The target is a DUF2294 family protein from a Solirubrobacterales bacterium.

Target sequence: MASTATRNGREISVEKEISRGIVAIYKEYLGRGPTTARTSITPHASVTTLEDSLTKAEGTLVAEGQEETVREIRRKFQSAMRADITALVEGVTGRKTCAFLSDHDTEPDVAIEAVVFEPEHRD

Starting binder sequence: GVVFEPGMTQAEKDEKVFRYILRQDRRRRARASGAAREAIEDDIDQLNIMIDLLGLDLEDDDQ

The predicted pose of the binder on its target:
């Protein structure tokens, strides 16, 4: 267990902080954020799932049978967000990272943002 | 709606759908004012970002 910091009688969960930050990054890049974001942190990775993030234009593309185009759009947005998401996770956790994995499934509208931590060296 | 012709490439289909969405948003913008118009302008800006990300080059055929 990481050491606890004394604060004004309240601790803010690392998971909540990452979730809020990723939603803000999504709003910056897509113009809208997902309605739900959930983050889990393991010794090896920070993984965030995001629900209901399709824009109106993306929804129309899906309705017209262009789901693979939406996945391409999302891959490009997620590539563009990589530096910001990585910096957020490193800043909140204090850990270095070595990989970023990101994808989106149009049905059910779910995205995943996984940031892999560098292994801690033991001697 | 959007109707696809036989033999269209994926890029041609995408361009047709984006032209359709853009046309609808521009028509909505023409009838809107104030905050409603600003929201539609944001939608159009985002649409253009997606077009650029895909490398599509839609000729501007609207005035």
């Amino acid at each position: 267990m990481a050491s606890t910091a004394t604060r004004n009688g309240r601790e803010i969960s690392v998971e909540k902080e990452i979730s809020r930050g990723i939603v803000a990054i999504y709003k910056e890049y897509l113009g809208r954020g997902p309605t739900t974001a959930r983050t889990s942190i393991t010794p090896h990775a920070s993984v965030t799932t995001l629900e209901d993030s399709l824009t109106k234009a993306e929804g129309t593309l899906v309705a017209e049978g262009q789901e693979e185009t939406v996945r391409e759009i999302r891959r490009k947005f997620q590539s563009a967000m990589r530096a910001d998401i990585t910096a957020l996770v490193e800043g909140v956790t204090g850990r270095k990272t070595c990989a970023f994995l990101s994808d989106h499934d149009t049905e059910p509208d779910v995205a995943i943002e996984a940031v892999v931590f560098e292994p801690e060296h033991r001697d | 709606g959007v109707v696809f012709e036989p033999g269209m490439t994926q890029a041609e289909k995408d361009e047709k759908v984006f032209r359709y969405i853009l046309r609808q948003d521009r028509r909505r913008r023409a009838r809107a004012s104030g905050a409603a118009r600003e929201a539609i302008e944001d939608d159009i800006d985002q649409l253009n970002i997606m077009i650029d990300l895909l490398g599509l080059d839609l000729e501007d055929d609207d005035q």

All structures and binding effects here are computed, and only experiments could confirm them.

In the first round, with M50->I/L53->Q, the binder's predicted hold on the target loosens greatly. Both positions lie in the binder's second helix, where M50 rests against target T55, A57, E58, I73 and F77, and L53 against K76 and F77. The variant has no reliable pose. Shortening one side chain and making the other polar may spoil the nonpolar cover over F77.

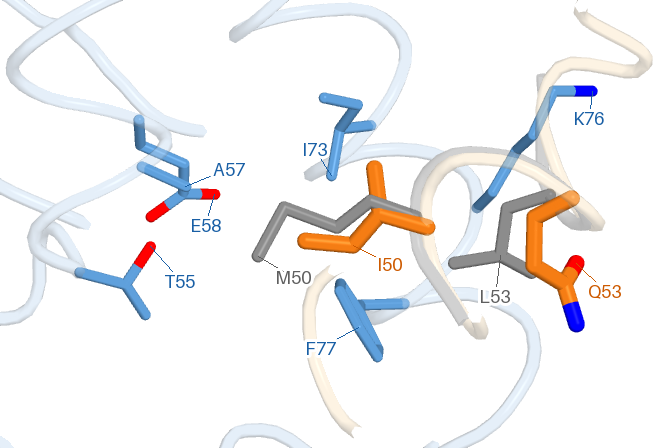
M50->I/L53->Q, overlaid on the earlier pose near target T55, I73, K76 and F77, with old side chains gray, new ones orange and target residues blue. Dashes in these pictures mark polar contacts in a single prediction; only those that persist from model to model count as bonds in the text.

The D14->W/I49->Y variant is predicted to bind far worse and is dropped. Binder D14, in the first helix, hydrogen-bonds to target T69, while I49, in the second, lies against F77. Tryptophan is much bulkier than aspartate and cannot accept that bond, but no dependable complex emerges to show which mutation is responsible.

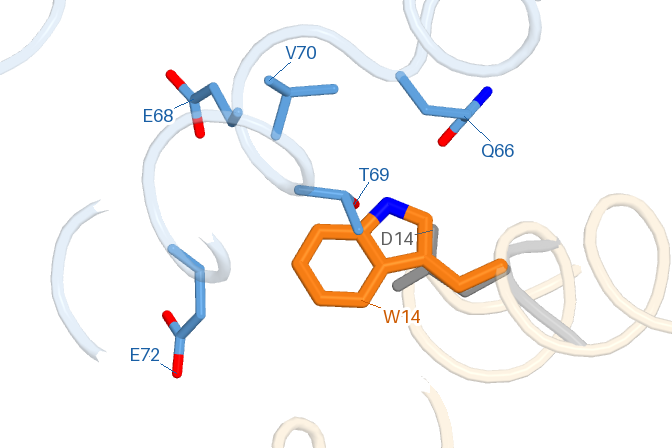
D14->W, overlaid on the earlier pose near target Q66, T69 and E72.

As for D14->N/Q46->N, the binder is expected to bind far more loosely. Binder Q46, in the second helix, hydrogen-bonds to the backbone of target Y29 and leans on L30. The shorter asparagine may not reach, and neutralizing D14 could weaken its bond to T69. Without a settled pose, both explanations are conjecture.

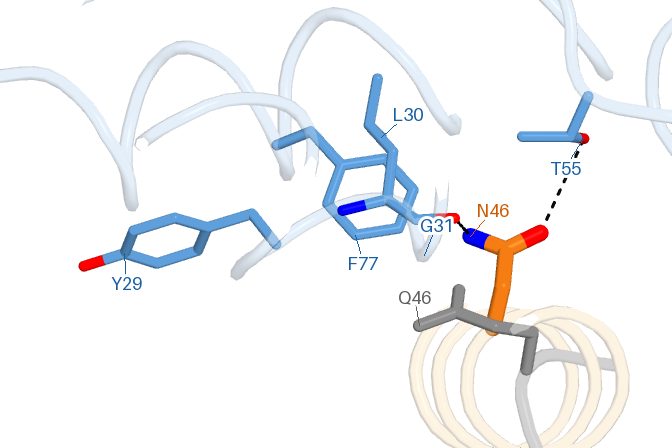
Q46->N beside target Y29, L30 and G31.

M50->R/L53->N likely makes a far looser binder than the running best, still the starting design. A charge and a short amide replace the nonpolar side chains around target I73 and F77, and the binder cannot be placed with confidence. Burying polar groups without partners is costly, which may explain the loss.

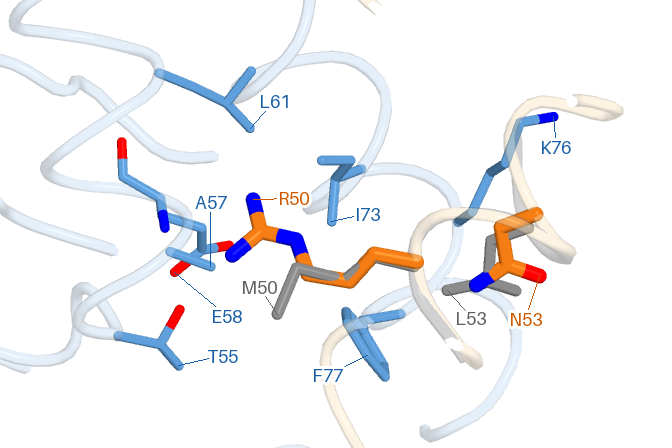
M50->R/L53->N, overlaid on the earlier pose near target E58, I73, K76 and F77.

Carrying L54->N alone, the binder is severely impaired in predicted binding. L54, in its second helix, fits against target T69, E72 and I73, whereas the variant finds no convincing pose. Asparagine is close to leucine in size but polar and less suited to helices, so this site probably needs a hydrophobic side chain.

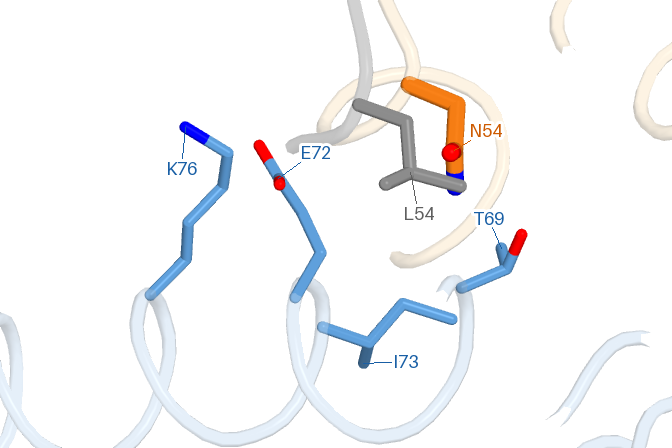
L54->N, overlaid on the earlier pose near target T69, E72 and I73.

The modeled complex suggests that D42->N/L47->A greatly tightens binding, and this variant becomes the running best. Both mutations are in the binder's second helix. D42 has no lasting target contact, while N42 grazes the target's loop residue G31; leucine and alanine at 47 each only brush A57. Elsewhere, the backbone of binder V2 gains a hydrogen bond to target E64. Less charge and bulk at the rim may let the binder settle better, but these modest changes hardly explain so large a gain, and neither mutation can be credited alone.

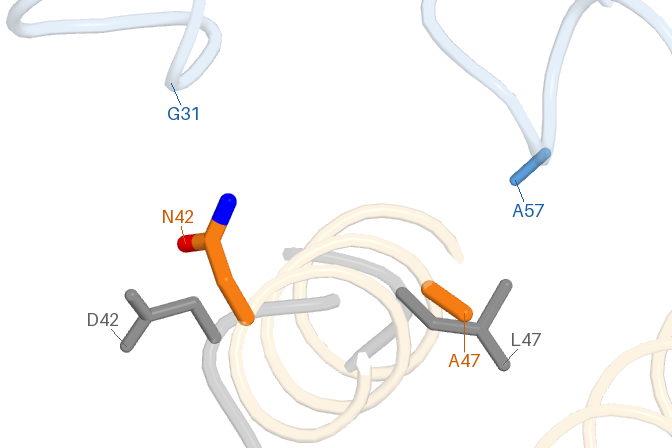
D42->N/L47->A beside target G31 and A57.

With L54->N on this new background, the predicted hold loosens sharply. Leucine's packing against target T69, E72 and I73 again gives way to an uncertain pose, suggesting that gains elsewhere cannot offset a polar residue here.

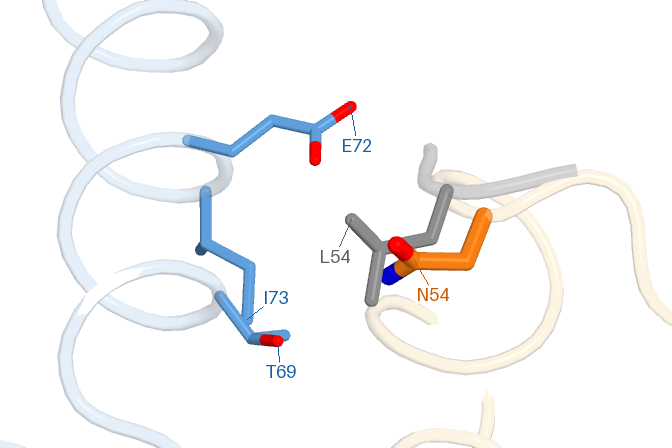
L54->N, overlaid on the earlier pose beside target T69, E72 and I73.

The I49->Y variant is predicted to bind better and is kept as the running best. Like isoleucine, the binder's tyrosine lies against target F77, and its aromatic ring plausibly offers the phenylalanine a broader surface. This points to D14->W as the trouble in the second round, although the background has since changed.

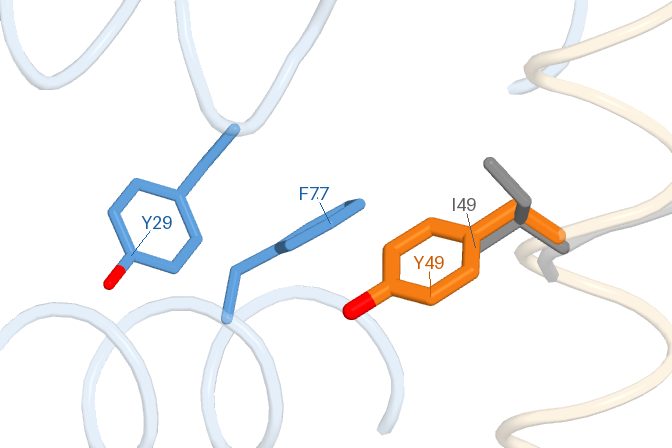
I49->Y beside target Y29 and F77.

In the case of G1->N/R28->Q, computed binding is about as tight as that of the running best, which stays. Binder residue 1 only skims target E64 in either form. In the first helix, R28 holds its positive charge against that of target K56, whereas Q28 hydrogen-bonds to the lysine. The pairing looks more favorable, yet the two mutations together bring no evident gain.

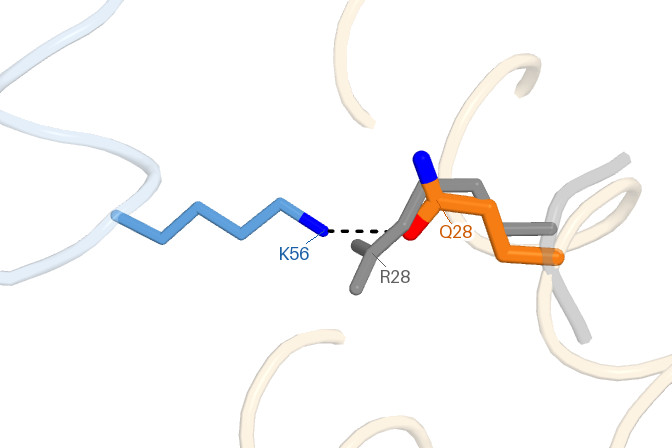
R28->Q beside target K56.

V2->L/L53->K likely makes a much looser binder than the running best. V2, in the binder's opening loop, both packs against and hydrogen-bonds to target E64. Lysine at 53 would put a positive charge near target K76 and remove leucine from F77. No trustworthy pose results. Every polar replacement of L53 so far has fared badly, though always alongside another mutation.

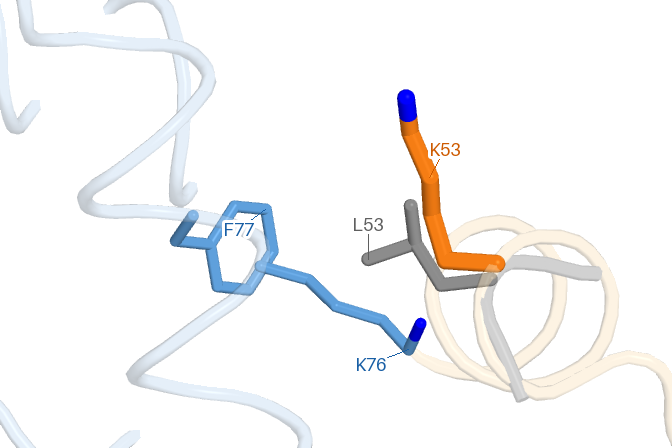
L53->K, overlaid on the earlier pose near target K76 and F77.

Carrying D14->T, the binder is impaired in modeled binding relative to the running best. Threonine keeps the contacts with target T69 and adds a hydrogen bond to Q66. However, binder V2 loses its backbone bond to E64, and binder F4 leaves Q66. The new local bond may come at the cost of unseating the opening loop.

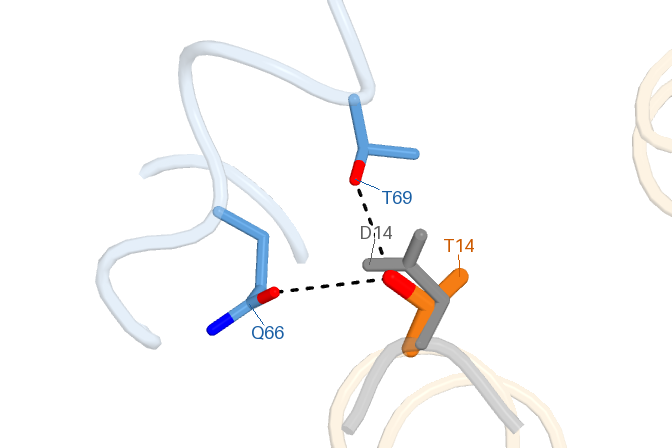
D14->T beside target Q66 and T69.

The modeled complex suggests that V17->I/L54->M loosens binding considerably. In the binder's first helix, I17 keeps valine's contacts with target L61 and E64 and also reaches Q66. M54 stays on target E72 and I73 but trades T69 for K76. Both mutations preserve hydrophobicity, so shape probably matters at one or both sites.

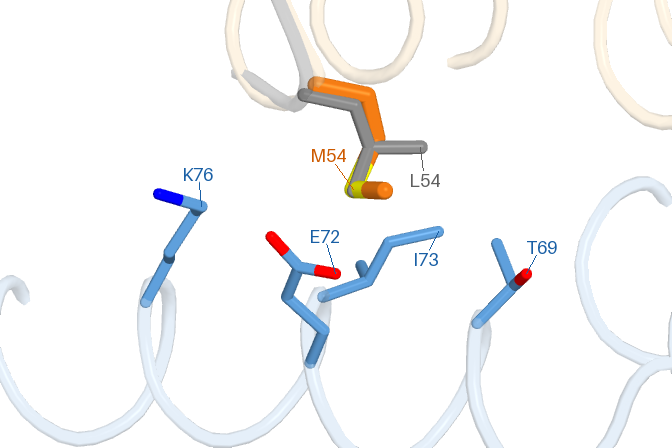
L54->M beside target T69, E72, I73 and K76.

With D14->S/L54->F, the predicted hold is much looser. Binder S14 hydrogen-bonds to target Q66 as well as T69, and F54 retains leucine's partners. Binder F18 now reaches target I73, Y49 reaches Y29, and the L53 backbone bonds to K76. Yet the V2 bond to E64 and the F4 contact with Q66 disappear, as with D14->T. The added contacts may reflect a shifted, poorer fit.

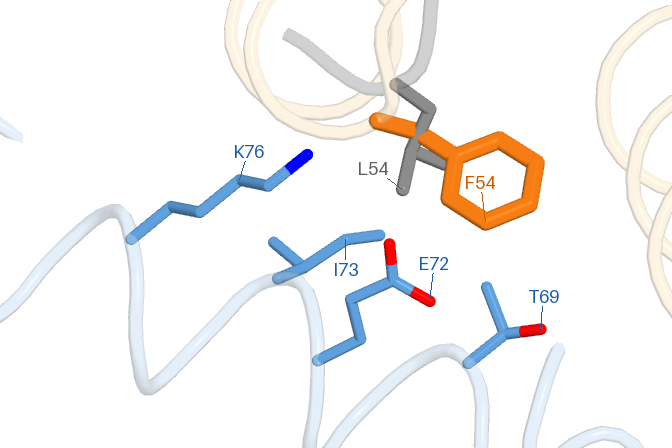
L54->F beside target T69, E72, I73 and K76.

The A39->E variant shows no real gain or loss in predicted binding and is set aside. Neither side chain at this position in the binder's second helix makes lasting contact with the target, so the new charge presumably faces solvent.

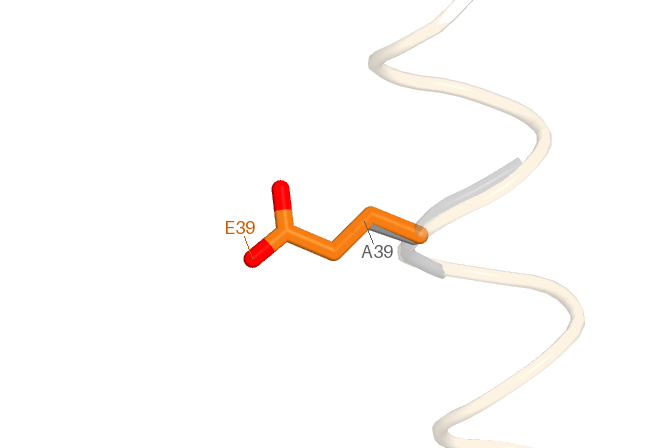
A39->E, with no target residue near enough to be drawn.

As for V17->H/M50->H, binding is expected to be far looser than in the running best. Binder H17 adds target Q66 to valine's contacts, while H50 hydrogen-bonds to T55 but no longer reaches F77. Binder I21 gains contact with target L61, and Y49 with L30, but V2 lets go of E64 and Y20 of T60. Rigid, polar rings seem poor substitutes for these aliphatic side chains, though their effects cannot be separated.

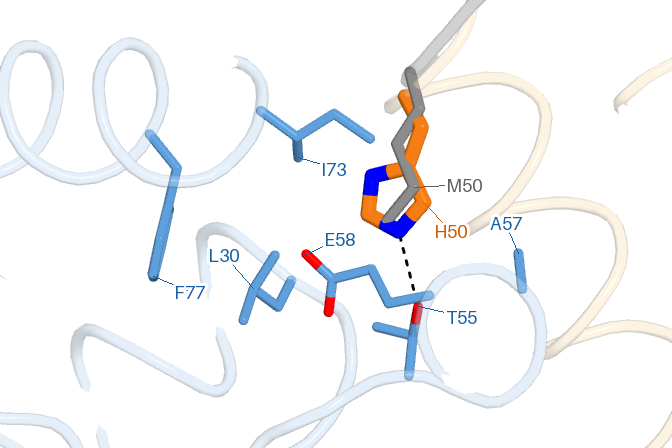
M50->H beside target T55, E58, I73 and F77.

A11->R likely makes the binder neither tighter nor looser, and the running best stands. Position 11, in its first helix, has no steady partner on the target as either alanine or arginine, which fits the neutral result.

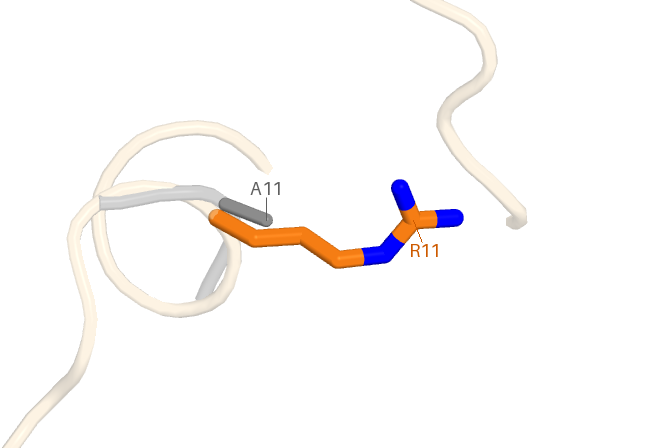
A11->R, with no target residue close enough to appear.

Carrying D25->N, the binder is impaired in predicted binding. D25, in its first helix, forms a salt bridge with target K56, whereas neutral N25 makes no lasting contact. Binder D43 switches from packing against K56 to a salt bridge with it, but apparently does not make up the loss.

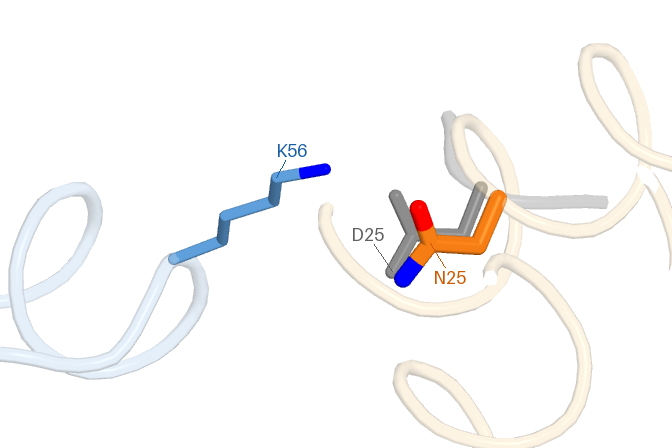
D25->N beside target K56.

The best design overall carries D42->N/L47->A/I49->Y and is predicted to bind far better than the start, with a confidently modeled interface.

Final binder sequence: GVVFEPGMTQAEKDEKVFRYILRQDRRRRARASGAAREAIENDIDQANYMIDLLGLDLEDDDQ

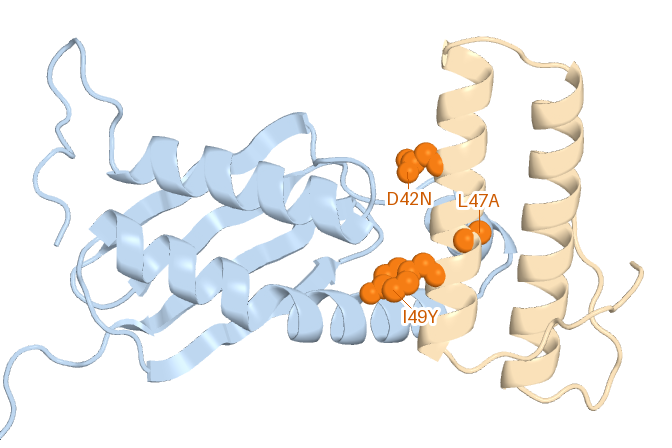
The whole final complex, with the target pale blue, the binder pale orange and the side chains that differ from the start as orange spheres.

For this target, the predictions favor a hydrophobic face on the binder's second helix: aromatic Y49, flexible M50 and L53 around target F77, with L54 against I73. At the rim they favor the pairing of small A47 with neutral N42, which in the final model hydrogen-bonds to the backbone of target G31, beside binder Q46 on target L30. On the first helix, V17, F18, Y20 and I21 supply nonpolar surface for target A57, T60 and L61. Aspartate is preferred at binder position 25, opposite target K56, and at 14, where it joins Q10 in hydrogen-bonding to target T69.

The predictions argue against polar residues at binder position 54 and, less directly, at 50 and 53. They also advise caution with larger side chains at 17 and 54, and with mutations that pull binder V2 and F4 away from target E64 and Q66, even when new contacts appear elsewhere. Binder positions 11 and 39 accept charged side chains with little computed effect.